# Fitting a nanobody to a DUF1934 protein

A surface built largely from β-strands poses a mixed chemical problem. Its backbone and polar side chains need hydrogen-bond partners, while the nonpolar groups beside them need cover from water. The site considered here, on a DUF1934 domain-containing protein from Brevibacillus, combined both demands with several acidic residues.

Target sequence: MQNVTIQLVITHTADRQTERTELRYPGRAANRENGWYFSYTEQVEGIGEVGTILKIALSEVTLLRQGKLQMKQVFAKGKSSECHYVSPHGRFRMETYTRMLRIEREEERPAAIRTQYQLWLDGQYLGEYELDVRIDWE

Starting nanobody: QVQLVESGGGLVQAGGSLRLSCAASGSVRVIVLMGWYRQAPGKERELVAAIITVNDSTYYADSVKGRFTISRDNAKNTVYLQMNSLKPEDTAVYYCAAGGNLFYYSYWGQGTQVTVSS

The two are predicted to dock like this:
């Protein structure tokens, strides 16, 4: 219902080397019984548009991608989640372990998220990741 | 900080073969996805082949399946594209790309021209 800007920074660390990806998308926000929902369209080179939903609950964040990329990551401190990552590259079992999740709220609305997690693909460790999300309310 | 350098492009007759190479340097430990894209004049850039570095799982576009093979040399941080049975429609600039996540290619080479004549 409301327009927002979603800013994301993804940091990957492996073997003491670091890579950072910064993204910015226009999005829509809706408040529901069990949390805030944010929807936006990602532009993925060579694949195209991917519909994305970010759900922010009290102590849990869900990242859902639909379309040519399909996946569902659930972030909750100290918890593992598992999904199938489906893309033109194939179908993979993806595991996420959340080391830390912080949700910042302003006036009862989410303003920022930081989560640190580990990622595996078909049992192979990909490294340490950090997702930082900032929500700019208009 | 990843640099990608392609080589191996050129002019070849239809039905011929070429082997492209892409050498990665810099912060190569963060790379989890490598691939080859191509762009013909007036066309959008398209993914041709990709490989996931942790398990060597591969992907090929339908237009190149059975003709192209992607492979890697871990010791040299190099990925290859073996292109066989080339057709004039394979004519394009071929780009190596790499990413530190499974969704985005953050690093791109300058491209190498492949021209297939009839």
């Amino acid at each position: 219902m409301q327009n927002v800007t979603i800013q994301l920074v993804i940091t990957h660390t492996a073997d003491r080397q670091t890579e950072r990806t910064e993204l910015r998308y226009p999005g829509r926000a809706a408040n529901r019984e069990n949390g805030w929902y944010f929807s936006y369209t990602e532009q993925v080179e060579g694949i195209g548009e991917v519909g994305t939903i970010l759900k922010i609950a009290l102590s849990e964040v869900t990242l859902l991608r639909q379309g040519k990329l399909q996946m569902k990551q659930v972030f909750a401190k100290g918890k593992s989640s598992e999904c199938h990552y489906v893309s033109p590259h194939g179908r993979f079992r993806m595991e996420t372990y959340t080391r830390m999740l912080r949700i910042e709220r302003e006036e009862e609305r989410p303003a920022a998220i930081r989560t640190q997690y580990q990622l595996w693909l078909d049992g192979q460790y990909l490294g340490e990741y950090e997702l930082d999300v900032r929500i700019d309310w208009e | 900080q990843v640099q990608l350098v392609e080589s191996g492009g050129g002019l070849v007759q239809a039905g011929g073969s070429l082997r492209l190479s892409c050498a990665a340097s810099g912060s190569v430990r963060v790379i989890v996805l490598m691939g080859w894209y191509r762009q013909a004049p007036g066309k959008e850039r398209e993914l041709v082949a990709a490989i996931i570095t942790v398990n060597d799982s591969t992907y090929y576009a339908d237009s190149v399946k059975g003709r192209f093979t992607i492979s890697r040399d871990n010791a040299k941080n190099t990925v290859y594209l073996q292109m066989n049975s080339l057709k004039p429609e394979d004519t394009a600039v071929y780009y190596c790309a790499a990413g530190g996540n499974l969704f985005y290619y953050s690093y791109w080479g300058q491209g190498t021209q492949v021209t297939v004549s009839s």

All structures and binding effects described here were computed, and none was measured. Residues are numbered sequentially along each chain, without an antibody numbering scheme.

At the start, the binder's CDR1 loop lay along target residues His12 to Glu19, and CDR2 met target Pro88, His89, Phe92 and Leu126. CDR3 stretched across the strands from target Glu19 to Tyr85. Each candidate was made from the best design so far, called the parent, and compared with it. Edited positions always belong to the binder.

## 1. Positions 59 and 103

With Tyr59 changed to Thr and Phe103 to Ile, the modelled binder appeared to outbind the parent. In CDR2, Thr59 kept tyrosine's packing on target Pro88 and His89 and added a hydrogen bond to the Pro88 backbone. In CDR3, Ile103 still met target Arg65 and Met71 but traded Tyr85 for Val44 and Leu69, aliphatic neighbours that plausibly suited it. Either edit could have supplied the gain, and both were carried forward.

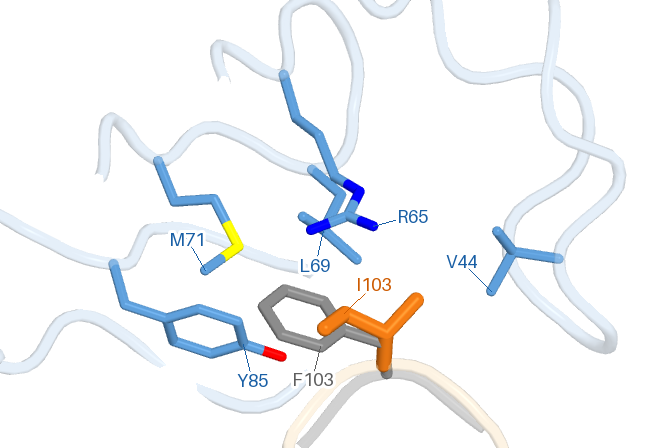
Phe103 to Ile beside target Val44, Leu69 and Met71, with the old side chain gray, the new one orange and target residues blue. Throughout, dashed lines are the polar contacts of just the one model drawn; the text goes by what most predictions agree on, which may be fewer bonds.

## 2. Positions 26 and 54

For Gly26 to Ser with Val54 to Glu, the model expected binding to fall. Glu54 still lay against target Gln124 and Leu126, but lost valine's backbone hydrogen bond to Gln124 and put a charge beside a leucine, probably a poor match. Ser26 made no lasting contact, and nearby CDR1 residues lost backbone bonds to target Gln17. The parent stayed.

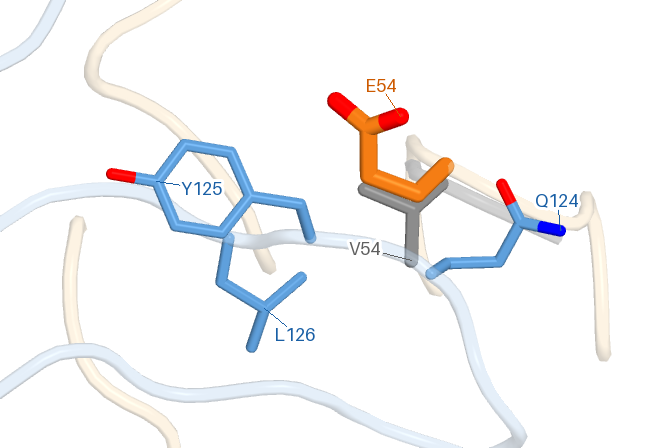
Val54 to Glu beside target Gln124 and Leu126.

## 3. Positions 28, 55, 103 and 106

Our model estimated that Val28 to Asn, Asn55 to Arg, Ile103 to Leu and Ser106 to Ile together greatly diminished binding. The candidate could not be placed reliably on the target, so its contacts offered no explanation, and it was dropped. Isoleucine's side chain cannot reproduce Ser106's hydrogen bonds to target Glu19 and Thr21, which may have contributed.

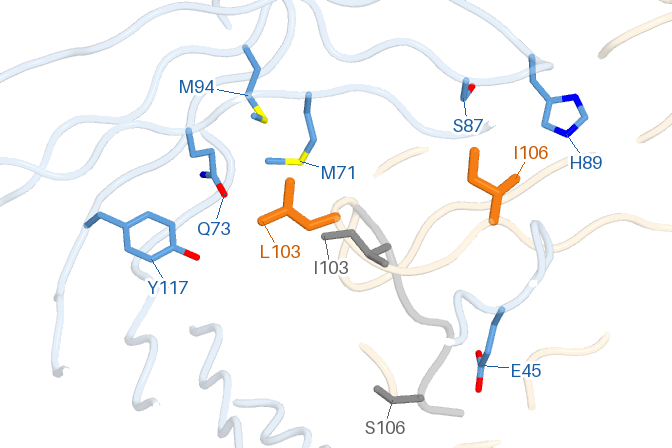
Ile103 to Leu and Ser106 to Ile, with target Glu45, Met71 and His89.

## 4. Positions 59 and 100

Introducing Thr59 to Asn and Gly100 to Met was predicted to leave binding about level. Met100 preserved glycine's backbone bonds to target His12 and Tyr129 and added packing on His12 and Glu19 through Thr21. Asn59 lost the bond to target Pro88. Gains and losses may have cancelled, and the parent was retained.

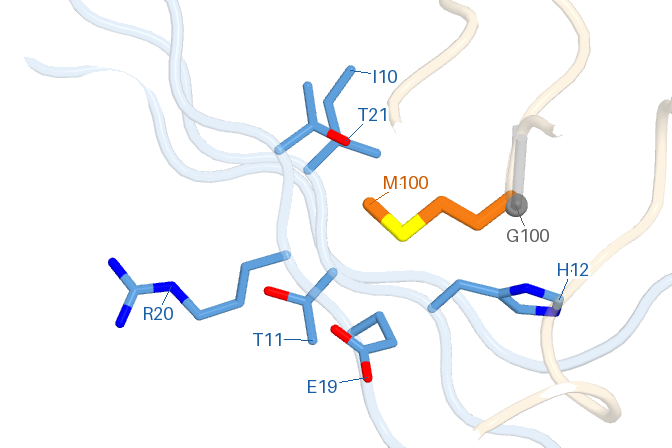
Gly100 to Met beside target His12, Glu19 and Thr21.

## 5. Positions 26, 30, 102 and 103

With Gly26 changed to Asp, Val30 to Ile, Leu102 to Tyr and Ile103 to Val, the modelled binder appeared to underperform the parent badly. Tyr102 left target Leu121 and Leu126 for Met71, Met94 and Leu119, and hydrogen-bonded to Gln73. The shorter Val103 no longer reached target Arg65 or Met71. Ile30 lost the backbone bond to target His12, and Asp26 found no steady partner. Blame could not be apportioned, and nothing was kept.

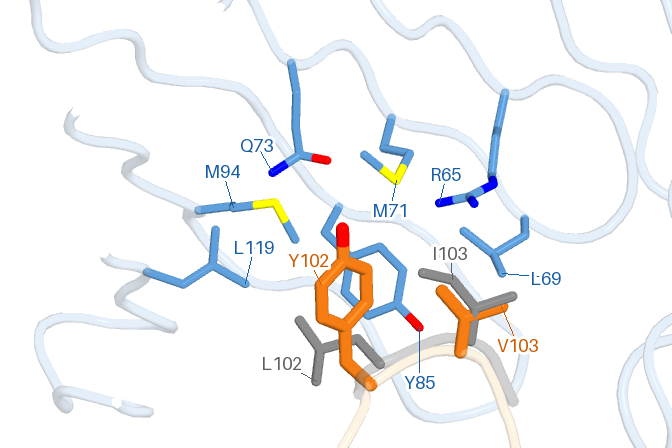
Leu102 to Tyr and Ile103 to Val near target Leu69, Met71 and Tyr85.

## 6. Positions 102 and 105

For Leu102 to Val with Tyr105 to Phe, the model expected binding to drop. Val102 held on to target Tyr85 but fell short of Leu121 and Leu126, suggesting that leucine's length mattered. Phe105 gained packing on target His89, evidently too little to compensate. Both edits were discarded.

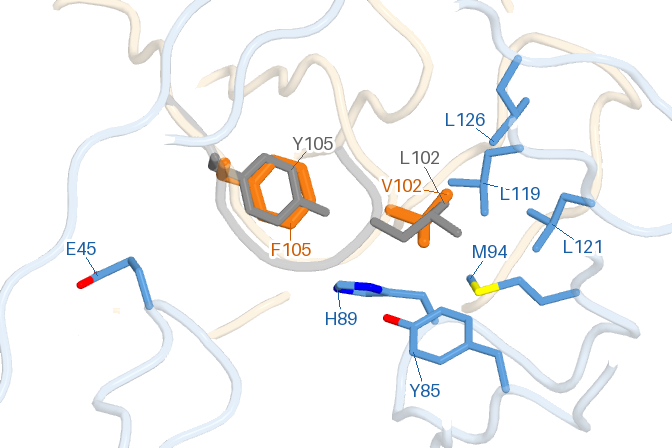
Leu102 to Val and Tyr105 to Phe, with target Tyr85, His89, Leu121 and Leu126.

## 7. Positions 100, 101, 104 and 106

Our model estimated that Gly100 to Ile, Asn101 to Phe, Tyr104 to Ile and Ser106 to Thr sharply weakened binding. Tyr104 had packed on target Thr21, Leu23 and Val44 while hydrogen-bonding to Tyr25 and Glu42, whereas isoleucine made no stable contact. Phe101 and Thr106 gave up hydrogen bonds to target Thr21, and Ile100 lost the bond to target Tyr129. This stripping of CDR3's polar links probably explained the result, and the parent stood.

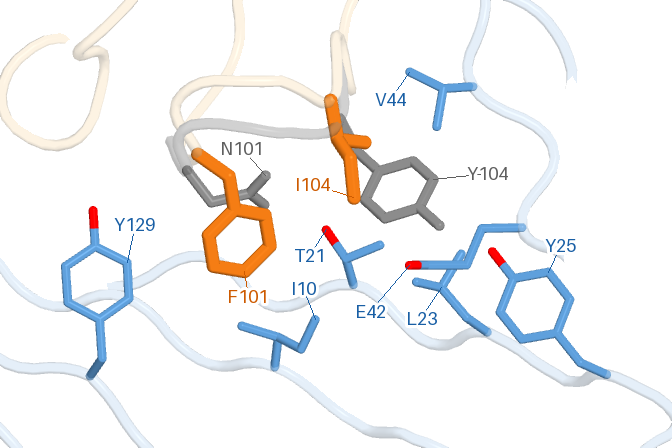
Tyr104 to Ile and Asn101 to Phe near target Ile10, Thr21, Leu23 and Glu42.

## 8. Positions 30 and 33

Introducing Val30 to Asn and Leu33 to Ser was predicted to lower binding. Asn30 added hydrogen bonds to the target backbone at Ala14 and Gln17 but stopped packing on Glu19. Ser33 only grazed target His89, which leucine had covered. New hydrogen bonds must repay the cost of displacing water, and these apparently did not offset the lost packing. Neither edit was kept.

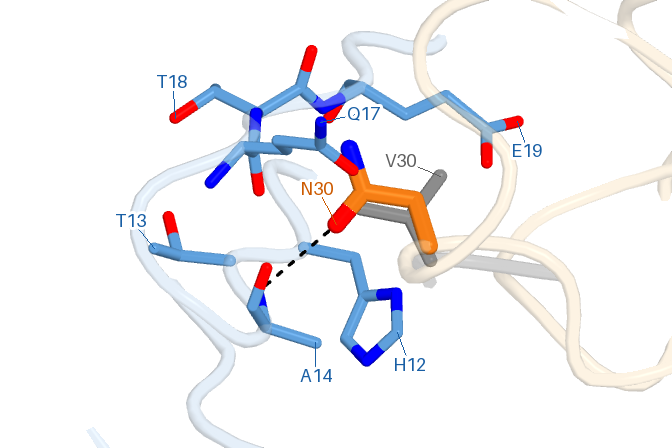
Val30 to Asn beside target Ala14, Gln17 and Glu19.

## 9. Positions 29 and 106

With Arg29 changed to Ser and Ser106 to Asn, the modelled binder appeared to surpass the parent. Ser29 surrendered a salt bridge with target Asp15, but packed on Ala14 and added a hydrogen bond to Gln17. Asn106 retained serine's bonds to target Glu19 and Thr21 and now packed on both. Close polar fits may have outweighed a salt bridge made by a flexible side chain. This candidate became the parent.

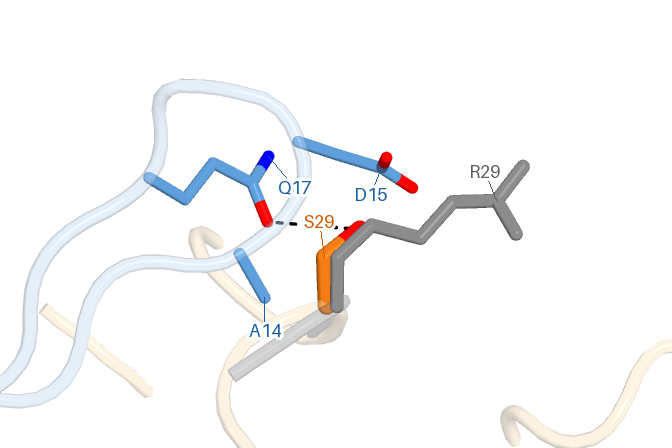
Arg29 to Ser beside target Ala14, Asp15 and Gln17.

## 10. Positions 99 and 104

For Gly99 to Arg with Tyr104 to Asn, the model expected binding to fall steeply. Arg99 reached the backbone of target Glu45, but Asn104 kept only the packing on target Leu23. Although polar, asparagine was probably too short to replace tyrosine's bonds to target Tyr25 and Glu42. The candidate was set aside.

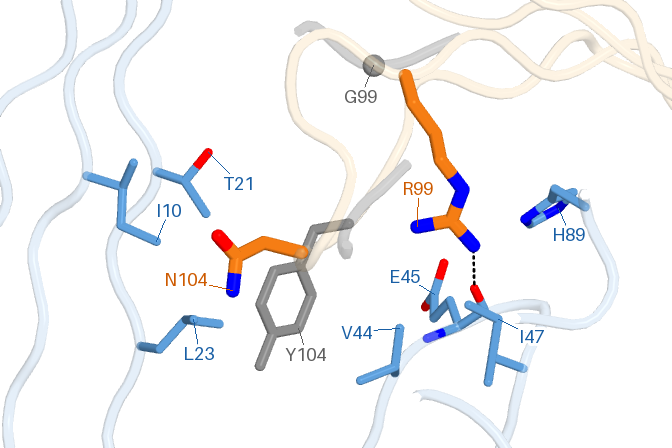
Tyr104 to Asn and Gly99 to Arg near target Leu23, Val44 and Glu45.

## 11. Positions 29 and 100

Our model estimated that Ser29 to Met and Gly100 to Thr diminished binding. Met29 lost serine's side-chain bond to target Gln17 and its packing on Ala14. Thr100 kept the backbone bond to target His12 but lost those to Glu19 and Tyr129. Isoleucine here had also lost Tyr129, so branching close to the backbone may have been awkward. The parent remained.

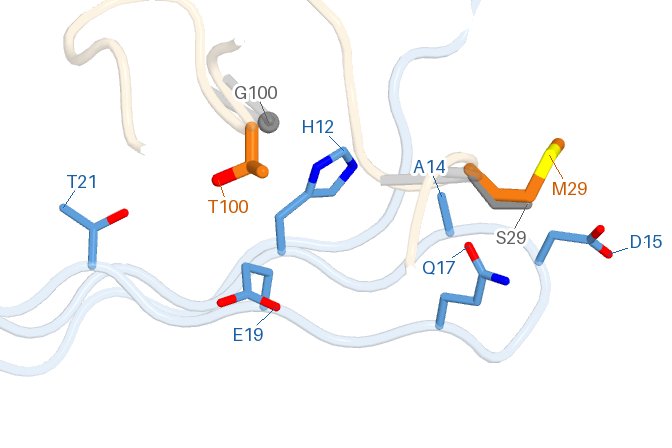
Ser29 to Met and Gly100 to Thr, with target His12, Gln17 and Glu19.

## 12. Positions 28, 101, 106 and 107

Introducing Val28 to Tyr, Asn101 to Tyr, Asn106 to Gln and Tyr107 to Leu was predicted to lower binding greatly. The binder adopted a different pose, in which Gln106 and Leu107 left target Glu19 for Glu45. Tyr101 packed on target Thr21 and Leu23 without asparagine's hydrogen bond, and Tyr28 lost hold of target Gln17. The rearrangement obscured individual effects, and none of the edits survived.

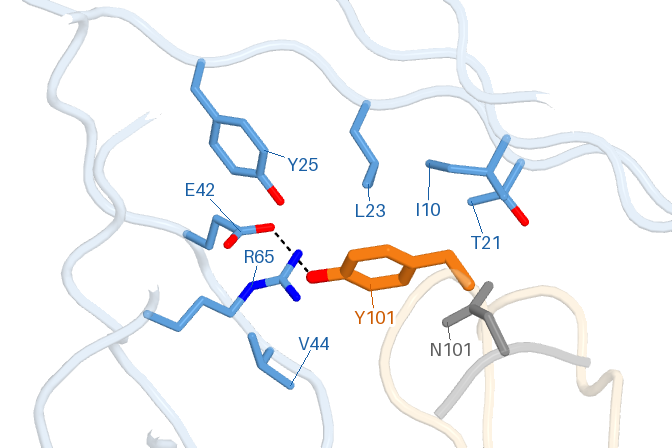
Asn101 to Tyr near target Thr21 and Leu23.

## 13. Positions 33 and 102

With Leu33 changed to Ile and Leu102 to Tyr, the modelled binder appeared to trail the parent. Ile33 packed on target His89 as leucine had. Tyr102 again abandoned target Leu121 and Leu126 for Met71, Met94 and Leu119. Valine had lost those same leucines, which suggested that reaching them helped, although no edit at 102 was tested alone. The parent was kept.

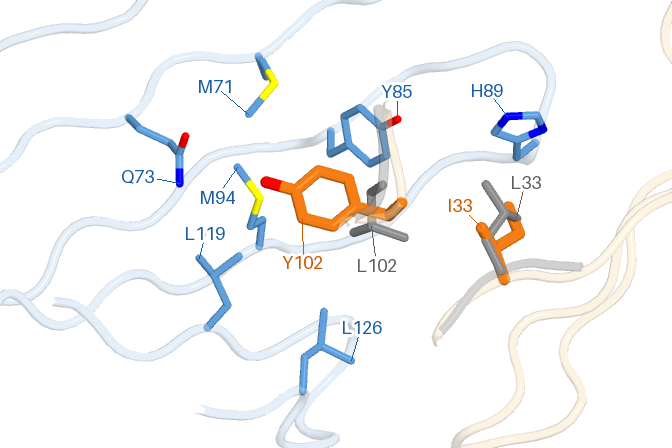
Leu102 to Tyr and Leu33 to Ile, with target Tyr85, His89 and Met94.

## 14. Positions 30 and 100

For Val30 to Leu with Gly100 to Glu, the model expected binding to decline sharply. Leu30 touched more of the target strand but, like isoleucine earlier, lost the backbone bond to His12. Glu100 lost its backbone bond to target Glu19 and brought a negative charge close to that acid. Repulsion and a disturbed CDR1 were both plausible causes, and the pair was dropped.

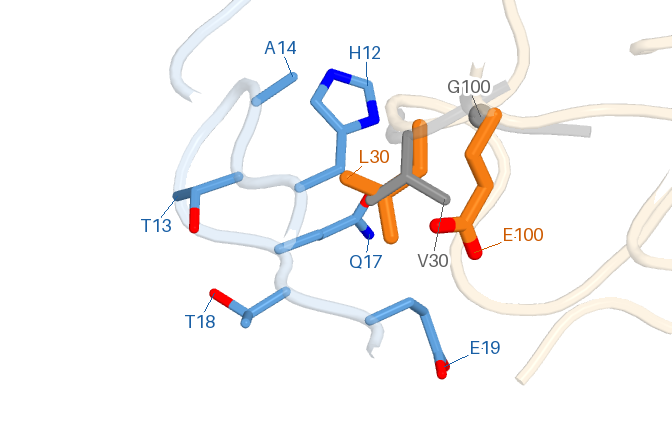
Val30 to Leu and Gly100 to Glu beside target His12, Gln17 and Glu19.

## 15. Positions 26, 52, 99 and 105

Our model estimated that Gly26 to Pro, Ile52 to Val, Gly99 to Ser and Tyr105 to Leu boosted binding. The edited residues' contacts did not explain why. Pro26 and Ser99 only brushed the target, Val52 packed on target Phe92 as before, and Leu105 gave up contact with target His89. Elsewhere, binder Tyr37 gained a hydrogen bond to His89, and binder Asn101 one to target Glu19. Replacing glycines may have steadied the loops. All four edits entered the parent.

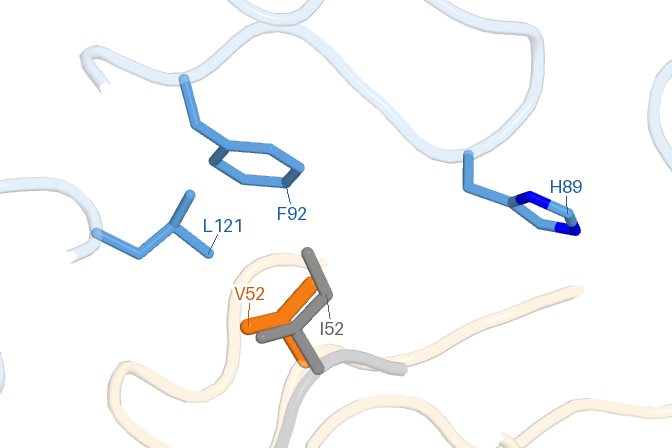
Ile52 to Val near target His89, Phe92 and Leu121.

## 16. Positions 59 and 104

Introducing Thr59 to Ile and Tyr104 to Ala was predicted to weaken binding. Ile59 preserved the packing on target His89. Tyr104 had covered target Ile10, Thr21, Leu23 and Val44 and hydrogen-bonded to Glu42, while alanine scarcely reached this patch. The vacated space was the likelier cause, and the parent stayed.

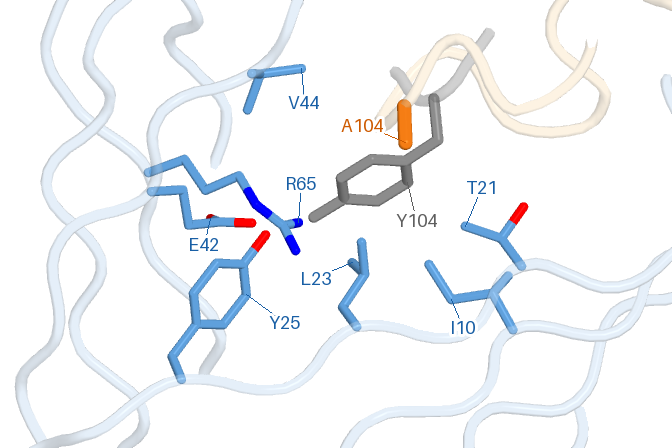
Tyr104 to Ala near target Ile10, Leu23, Glu42 and Val44.

## 17. Positions 101 and 104

With Asn101 changed to Arg and Tyr104 to Ser, the modelled binder appeared to fall far behind the parent. Arg101 packed on target Ile10 and Thr21, but lost asparagine's hydrogen bonds and formed no salt bridge with Glu19. Ser104 retained only target Val44. Binder Gly100 also lost backbone bonds, suggesting a wider loosening of CDR3. Neither edit was adopted.

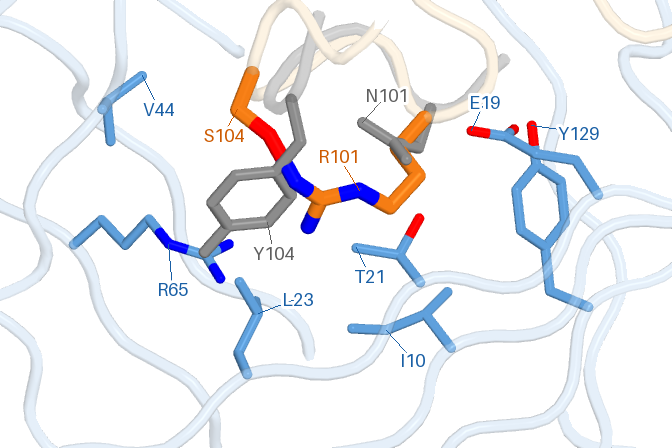
Tyr104 to Ser and Asn101 to Arg near target Glu19, Thr21 and Val44.

## 18. Positions 55, 99, 100 and 104

For Asn55 to Pro, Ser99 to Ala, Gly100 to Asn and Tyr104 to Val, the model expected binding to fall heavily. The pose shifted. Pro55 gained packing on target Phe92, Leu121 and Asp122, Asn100 hydrogen-bonded to target Thr21, and Ala99 made no steady contact. Val104 met target Leu23 and Val44 but missed Ile10 and Glu42, a loss that the new contacts apparently could not repay. The parent was unchanged.

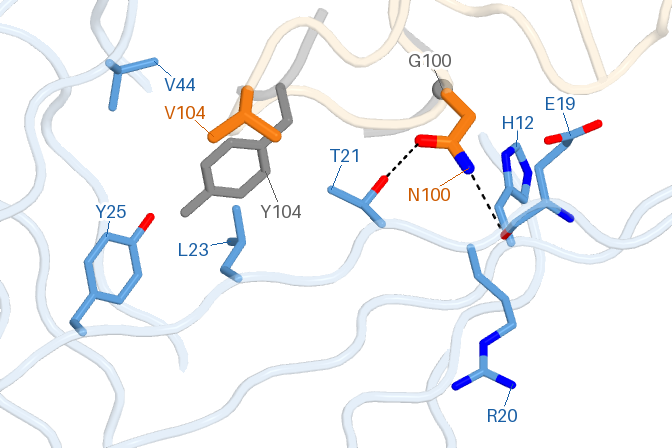
Tyr104 to Val and Gly100 to Asn near target His12, Thr21, Leu23 and Val44.

## What the predictions favored

The best design was candidate 15, which also carried the edits of candidates 1 and 9. It had a confidently modelled interface and was predicted to bind far better than the starting nanobody.

Final sequence: QVQLVESGGGLVQAGGSLRLSCAASPSVSVIVLMGWYRQAPGKERELVAAIVTVNDSTTYADSVKGRFTISRDNAKNTVYLQMNSLKPEDTAVYYCAASGNLIYLNYWGQGTQVTVSS

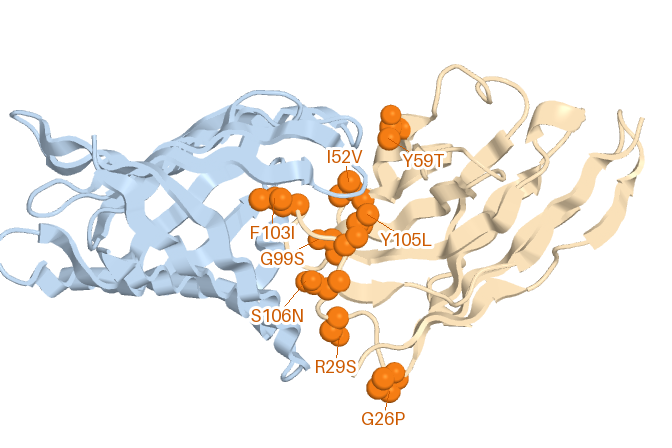
The final complex, with the target pale blue, the binder pale orange and side chains that differ from the start as orange spheres.

The predictions favored a CDR3 that combined nonpolar cover with well-placed hydrogen bonds. Binder Tyr104 supplied both, with its ring against target Ile10, Leu23 and Val44 and its hydroxyl near Glu42. Every candidate replacing it fared worse, though always with other edits present. Binder Leu102 suited target Tyr85 and Leu121, and Ile103 suited target Leu69 and Met71. Short amides at binder positions 101 and 106 matched target Glu19 and Thr21, while Gly100 bonded through its backbone to target His12, Glu19 and Tyr129.

Outside CDR3, the model favored compact side chains: binder Ser29 and Val30 along the target's His12 to Glu19 stretch, Thr59 at target His89, and valines at 52 and 54 against target Phe92 and Leu126. The predictions argued against acids at binder positions 54 and 100, branched residues at 100, bulky replacements at 101 and smaller side chains at 104. They also disfavored extra packing at position 30 when it cost a backbone hydrogen bond.